# A minibinder against the bS18 alanine N-acetyltransferase

The target is the [ribosomal protein bS18]-alanine N-acetyltransferase from Bacillota: MLLDDIDEVYDLETHCFPQPWSKATFISELEENHLAEYLVLRDGERILGYTGTWIILDEAHITTLAITPELRQRGLGETLLKALMHLAAKKGVVKYTLEVRVSNYPARKLYEKCGFVVKGIRKKYYRDEDAYIMWKDLI

The starting design is a 66-residue minibinder: MNRREIYELEADGQVVRLEVVYPDDPDVPPYVSIVEMSSEKLSEEAREAVKEVVRPEIDELKRRRR

This is the structural model for those sequences.
């Protein structure tokens, strides 16, 4: 992900999430945050999705995974998540974690396919819903 | 002016320096701007101390999308 991508990423963010991150958040994550890594998925000039993580030593905390709504459930989310985990593994990461809405069966199924396991629940982590805490350990 | 907190951790002759930045803009979450390490092979105590500084800031970023 580059600064020149942010306008298109922000547009996609507003279509994917009811409470989107600000454009300033994306700029800060790219330019200022030394722990953050972000990838985009492209088809030519068009951004189809993006993902990001904070890497803390041997732990990666996946902060976002978004695919354009029109192309969901076609394996693009898996492709992008695997690319992010591969990048993190090269930096010495052996543990991955994320949160997902308990009702989000498609996302949960994707994470399970990638080797994530539900390890706990955060009560009212989302305003209207609990979150599953999922982990993937390589060791 | 952004508020900055510096965490300097020292264990077994190893030094880790973190800077956590709290932006003036309320729409921008805290972030880590500087990481300096004297060695890539930190002790377990030093590694856990680093994670404890950073985990709450990750939760703050994630919370802003809820």
């Amino acid at each position: 992900m580059l600064l020149d991508d942010i306008d298109e990423v922000y547009d996609l963010e507003t279509h994917c999430f009811p409470q989107p991150w600000s454009k300033a958040t994306f700029i800060s994550e790219l330019e200022e945050n030394h722990l953050a890594e972000y990838l985009v998925l492209r088809d030519g000039e068009r951004i189809l999705g993006y993902t990001g993580t904070w890497i803390i030593l041997d732990e990666a905390h996946i902060t976002t995974l978004a695919i354009t709504p029109e192309l969901r459930q076609r394996g693009l989310g898996e492709t992008l998540l695997k690319a992010l985990m591969h990048l993190a593994a090269k930096k010495g990461v052996v543990k991955y974690t994320l949160e997902v809405r308990v009702s989000n069966y498609p996302a949960r199924k994707l994470y399970e396919k990638c080797g994530f396991v539900v390890k706990g629940i955060r009560k009212k982590y989302y305003r209207d819903e609990d979150a599953y805490i999922m982990w993937k350990d390589l060791i | 002016m952004n508020r900055r907190e510096i965490y300097e951790l020292e264990a077994d002759g190893q030094v880790v320096r973190l800077e956590v930045v709290y932006p003036d803009d309320p729409d921008v979450p805290p972030y880590v701007s500087i990481v300096e390490m004297s060695s890539e092979k930190l002790s377990e105590e030093a590694r856990e101390a680093v994670k404890e500084v950073v985990r709450p800031e990750i939760d703050e970023l994630k919370r802003r999308r809820r």

The site combines the target's strand residues W54, I56, H61 and T63 with the L57–D58 loop, the stretch from F17 to L35, and a patch around E99, R122 and Y125. The binder meets it mainly with its third strand and preceding loop, its helix, and its C-terminal tail.

All structures and binding effects here are computed, and none has been measured. Each variant is built on and compared with the template, the best design up to that point.

## The helix and tail

Once E57->F and R66->S are introduced, the design is predicted to become a much tighter binder. In the helix, F57 rests against target W54 as the glutamate did, offering an uncharged ring to the indole. In the tail, S66 gives up the arginine's packing on target Y125 and Y126 and settles against Q19, with added hydrogen bonding. Either mutation could explain the gain, and both enter the template.

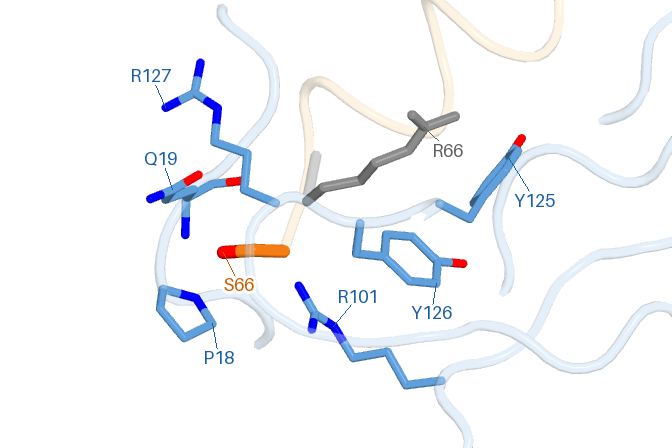
R66->S beside target Q19, Y125 and Y126, with the old side chain in gray, the new one in orange and target residues in blue. The close-ups each come from a single predicted structure, whose polar contacts are dashed; the description keeps to bonds found in a majority of the models.

Judged against the template, the variant with R47->F and D59->F has a far looser predicted hold. Both helix positions keep their neighbors but lose a salt bridge: binder 47 with target D58, and binder 59 with target R122. Packing a ring against these charged groups seems a poor substitute for pairing with them.

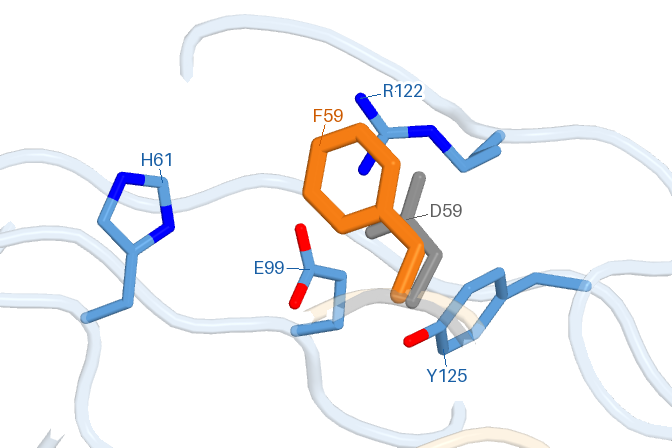
D59->F with target H61, E99, R122 and Y125.

Introducing R47->F with V54->A sharply decreases predicted affinity. The bridge to target D58 is again missing, and the small binder A54 touches target I56 but no longer reaches W54. The recurrence casts suspicion on F47, though it is never tested alone.

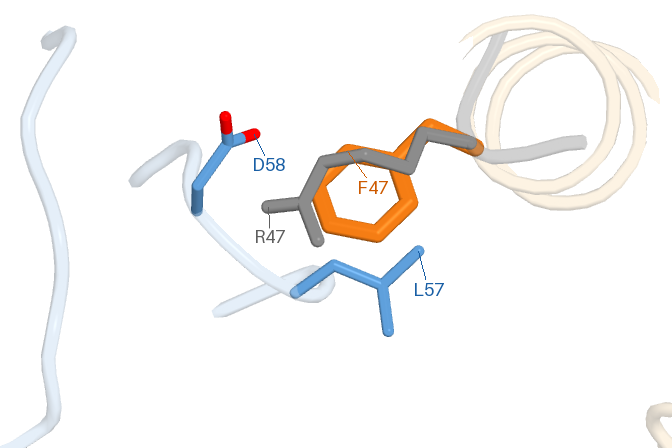
R47->F next to target L57 and D58.

## The third strand and the helix face

Y31->V and R64->P, applied together, yield a looser binder in the prediction. On the strand, V31 still meets target E32 and N33 but falls short of W54, which the tyrosine reached. Binder R64 only grazed the target, so proline may instead act by distorting the end of the helix. Backbone hydrogen bonds from binder D27 and S66 also disappear.

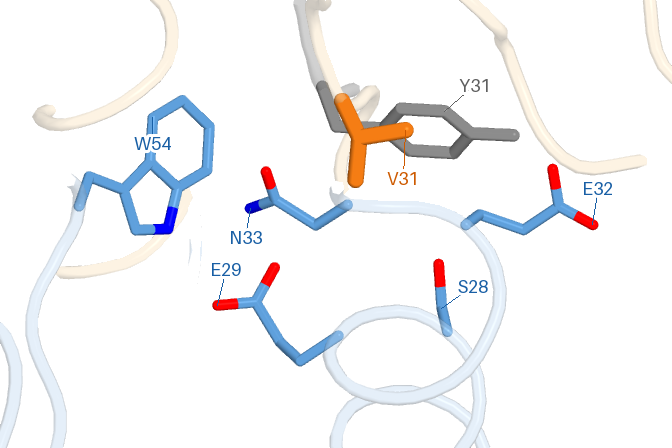
Y31->V among target S28, E29, E32, N33 and W54.

Given R55->F and D59->N, predicted binding drops. Binder F55 packs on target H61, which the arginine only brushed. Binder N59 hydrogen-bonds to target R122 and Y125 and avoids the aspartate's repulsion from E99, but cannot form a salt bridge. That charge pair may be worth more than the relief and the extra packing.

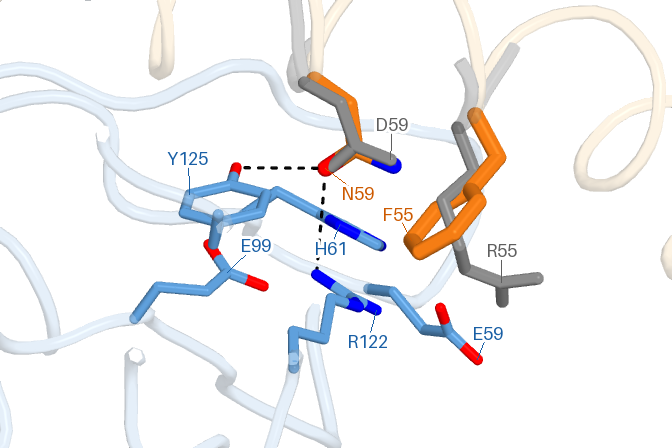
D59->N and R55->F near target E59, H61, E99, R122 and Y125.

The predicted consequence of K51->E and L61->I is weakened binding. Binder K51 bridged target D58 and E59, whereas glutamate puts a like charge beside E59, a plausible penalty. Further along the helix, I61 keeps target W21 and W54 but trades T63 for T25 and E29.

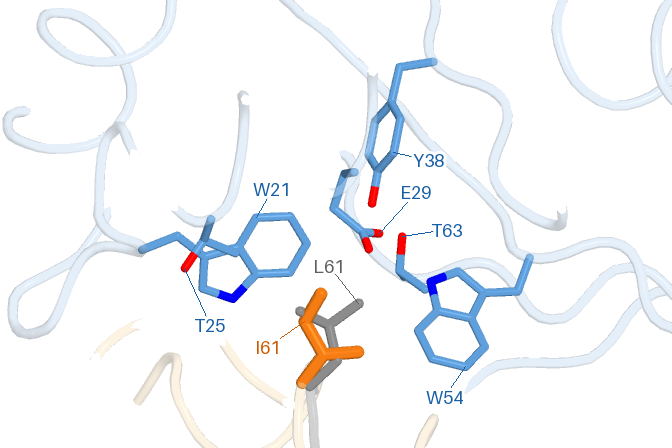
L61->I with target W21, T25, E29, W54 and T63.

With L61->F and K62->Y in place, the design is expected to be a weaker binder. Both rings touch more of the target, yet binder 61 loses its backbone hydrogen bond to target W21, and binder 62 loses its salt bridge with E99. The added bulk may keep the helix from seating as before.

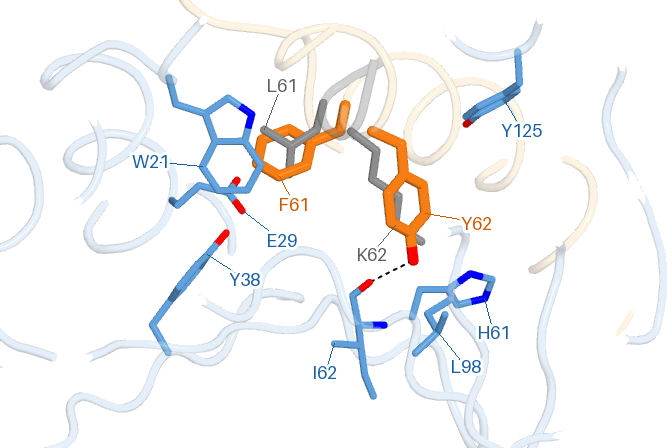
K62->Y and L61->F near target W21, E29, H61, I62 and Y125.

## The strand edge at target E32–L35

Against the template, the variant carrying Y31->F and S33->N has a firmer predicted hold. Binder F31 retains the tyrosine's contacts with target E32, N33 and W54, so the hydroxyl appears dispensable. Binder S33 hardly reached target H34, while the longer asparagine packs on it and hydrogen-bonds to the backbone of E32 and H34, as suits an amide that can both donate and accept. Binder R4 also gains a salt bridge with target E32. Both mutations are carried forward.

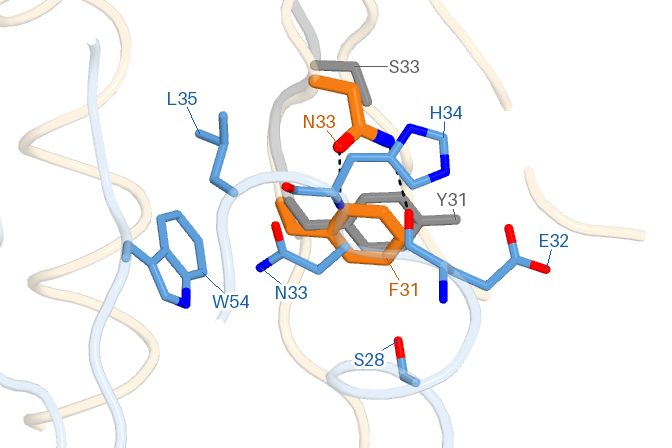
Y31->F and S33->N with target E32, N33, H34 and W54.

Introducing V32->Y and S66->D greatly lowers predicted affinity. Binder Y32 packs on target L35, which the valine only skimmed, but neighboring binder I34 loses that contact. In the tail, D66 forms a salt bridge with target R127 and a backbone hydrogen bond to R101, abandoning serine's hydrogen bonds to Q19. The new partners seemingly fail to repay what is displaced.

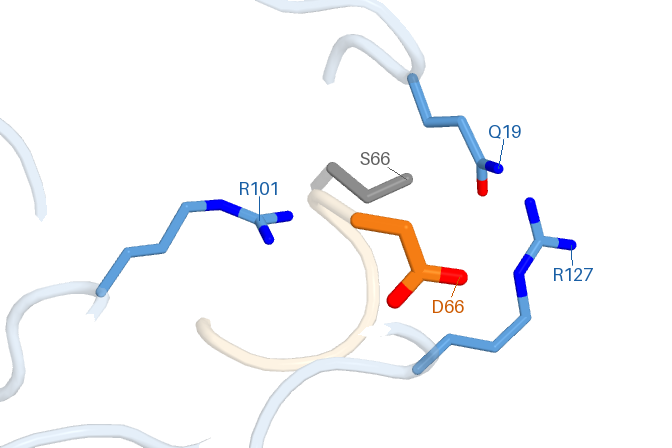
S66->D with target Q19, R101 and R127.

F31->N and N33->H together yield a far looser binder in the model. Without its ring, binder 31 loses target E32 and W54. Binder H33 still packs on target H34 but makes none of the asparagine's backbone hydrogen bonds, and the bridge from binder R4 to target E32 goes too. The strand probably loses both nonpolar and polar anchoring.

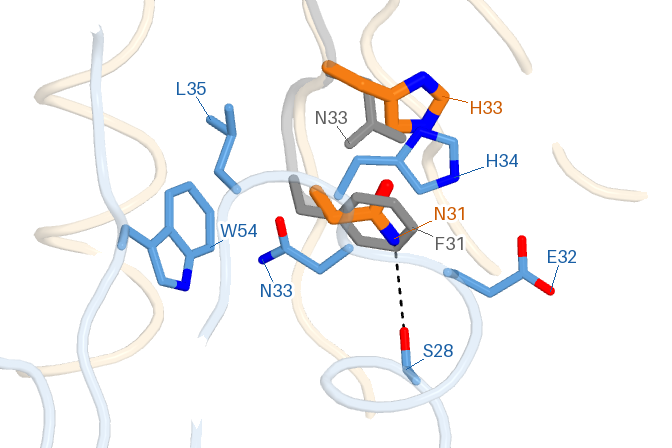
F31->N and N33->H with target E32, N33, H34 and W54.

## The flanking loops and the end of the helix

Given L42->V and K62->L, predicted binding stays about level. The shorter V42 in the binder's loop largely withdraws from target L57, though binder M37 moves into contact there. Binder L62 keeps the packing on target T63 and Y125 while losing lysine's bridge to E99 and hydrogen bond to the I62 backbone. Those polar contacts may be expendable, or the mutations may offset each other. The template is unchanged.

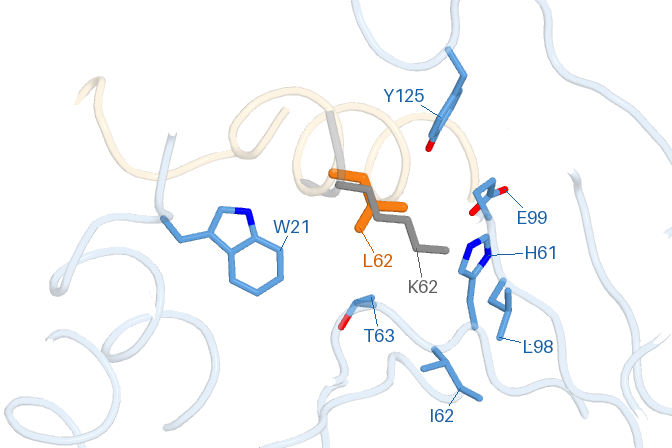
K62->L near target I62, T63, E99 and Y125.

The modelled consequence of I34->W and S66->W is weaker binding. Binder I34 packed on target L35 and L57, but the larger tryptophan merely grazes L35. Binder W66 retains the backbone pairing with target Q19 and reaches R127, while losing serine's other hydrogen bond to Q19. Binder N33 also lets go of the target E32 backbone, hinting at a disturbed strand.

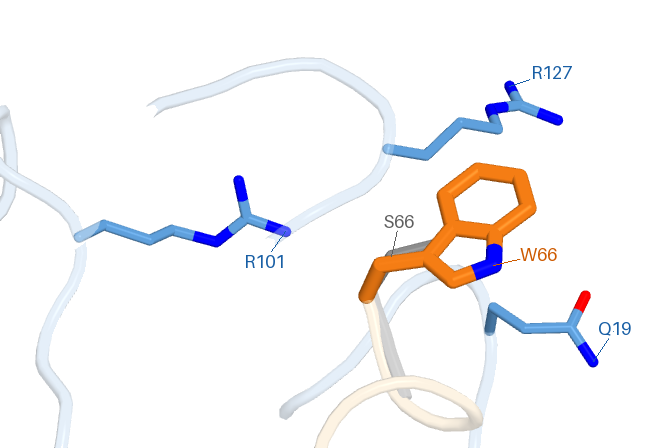
S66->W with target Q19, R101 and R127.

Once P29->N and N33->A are introduced, the design is predicted to bind far more weakly. Binder N29 only brushes target T25, where proline packed and perhaps stiffened the loop. Binder A33 has no lasting contact with the target, and its methyl group cannot replace the amide's hydrogen bonds to the E32 and H34 backbone.

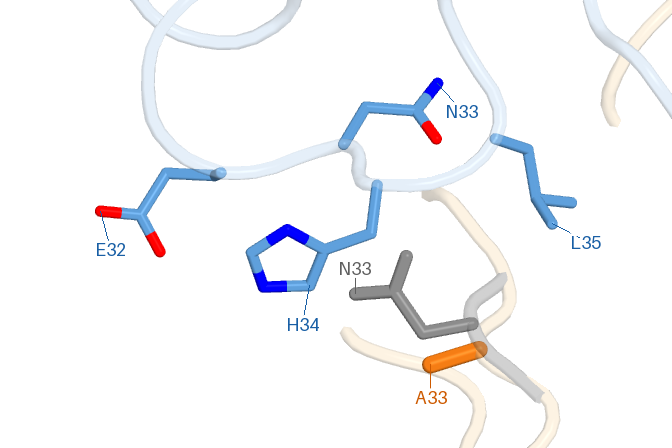
N33->A opposite target E32, N33, H34 and L35.

Compared with the template, the variant with I58->F and L61->E has a predicted hold that is neither firmer nor looser. Binder F58 leaves target I56 and extends to I62 and T63. Binder E61 keeps the backbone hydrogen bond to target W21 and hydrogen-bonds to W54, but sits near the like-charged E29. Gains and costs may cancel, and neither mutation is kept.

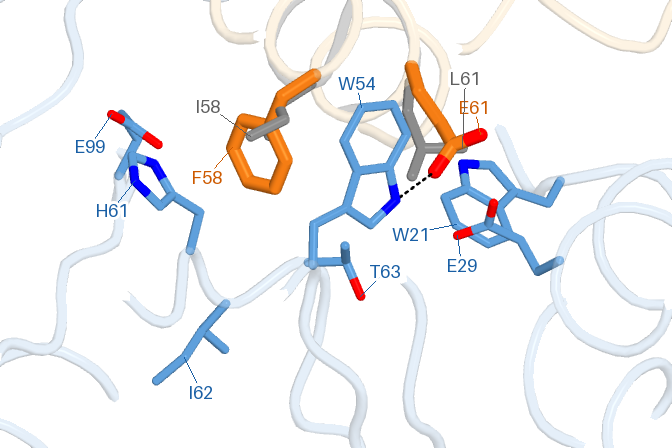
L61->E and I58->F with target W21, E29, W54, H61, I62 and T63.

Introducing L61->W and K62->W strongly reduces predicted affinity. Binder W61 spreads onto target T25 and E29 but loses the backbone hydrogen bond to W21. Binder W62 reaches target H61 and L98 and gives up the E99 salt bridge. Since the leucine variant tolerates losing that bridge, crowding is the likelier cause, as with the earlier aromatic pair.

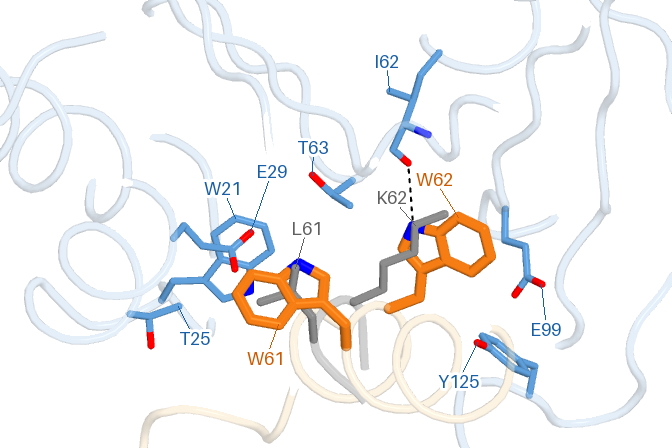
K62->W and L61->W with target W21, T25, E29, T63, E99 and Y125.

## The tail and the acidic patches

N33->V and S66->Q, applied to the template, yield a much looser predicted binder. Binder V33, like alanine, finds no stable contact along the target's backbone. Binder Q66 stretches to target R101, Y126 and R127 but stops hydrogen-bonding to Q19. Each repeats a loss seen in other poorly performing variants, so both may contribute.

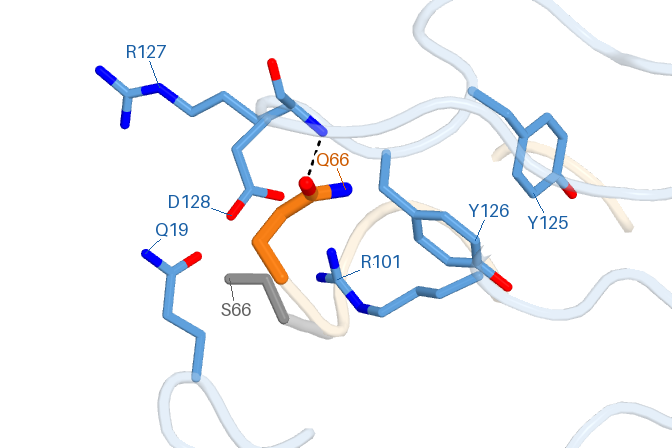
S66->Q near target Q19, R101, Y126 and R127.

Given R47->K and K62->L, predicted binding rises. Binder K47 preserves the salt bridge with target D58 and the packing on L57, and also packs against D58. Binder L62 again lies on target T63 and Y125. Elsewhere, binder R55 switches its bridge from target E99 to E59, away from the like-charged R122, and binder V54 reaches target L35. The earlier level result with L62 included V42, so credit cannot go to lysine alone. Both mutations join the template.

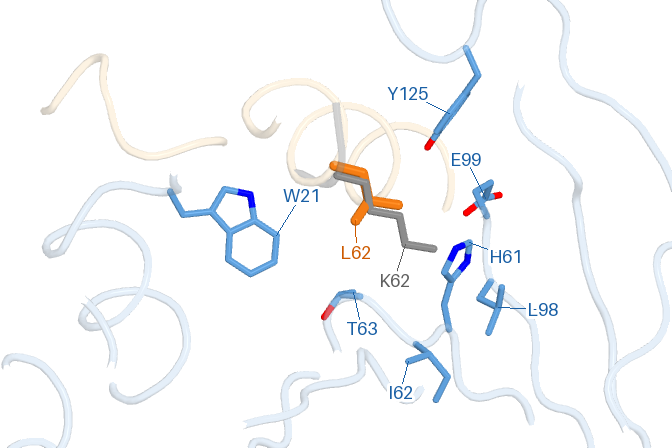
K62->L with target H61, I62, T63, E99 and Y125.

The expected consequence of R55->N and R65->T is weakened binding. Binder N55 loses the bridge to target E59 and only skims I56. In the tail, R65 bridged target E13, hydrogen-bonded to T64 and packed on F17 and W21, of which threonine retains only W21. Both positions seem to benefit from arginine's reach and charge.

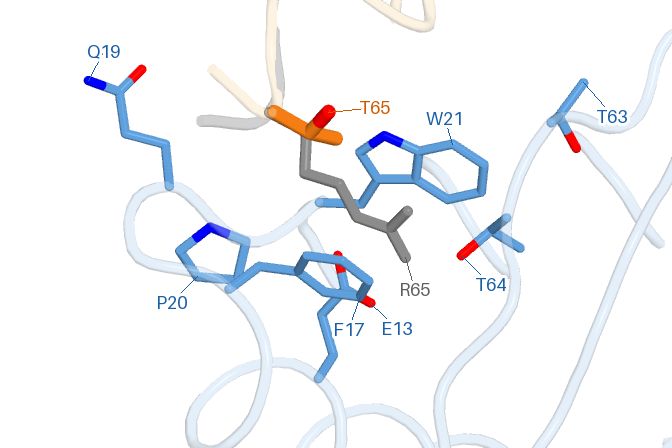
R65->T with target E13, F17, W21 and T64.

## The interface as a whole

The best design carries Y31->F, S33->N, R47->K, E57->F, K62->L and R66->S. It is predicted to bind far better than the start, with a confidently modelled interface.

Its sequence is: MNRREIYELEADGQVVRLEVVYPDDPDVPPFVNIVEMSSEKLSEEAKEAVKEVVRPFIDELLRRRS

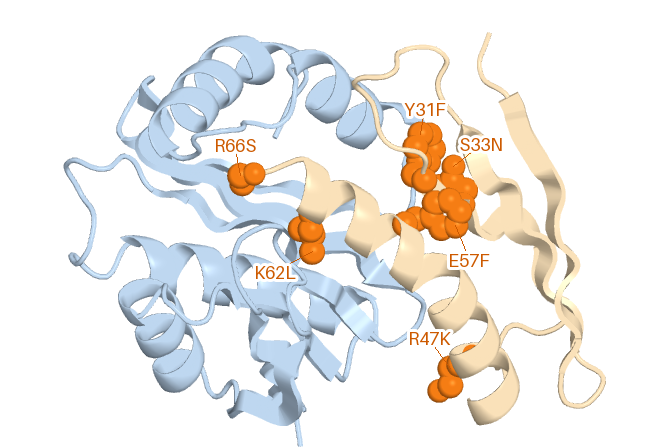
The final complex, with the target in pale blue, the binder in pale orange and side chains that differ from the start as orange spheres.

Because mutations come in pairs, the preferences at single positions are inferences. The predictions favor a nonpolar surface around target W54, supplied by binder F31, V54, F57, I58 and L61, with binder I34, L42 and V50 covering target L57. At binder 61 and 62 they favor moderate size: leucine serves at both, and glutamate at 61 is tolerated alongside F58.

They also favor well-placed polar groups, namely asparagine at binder 33 for the target's E32 and H34 backbone, and a small serine at 66 for target Q19. Charges should complement the target, with positive side chains at binder 47, 51 and 55 facing D58 and E59, arginine at 65 facing E13, and aspartate at 59 facing R122.

The changes to avoid, on these predictions, are paired aromatics at binder 61 and 62, larger residues at 66, loss of the ring at 31 or the amide at 33, and loss of the charges at 47, 51, 55, 59 or 65. Touching more of this target is repeatedly predicted to bind worse when it displaces those specific contacts.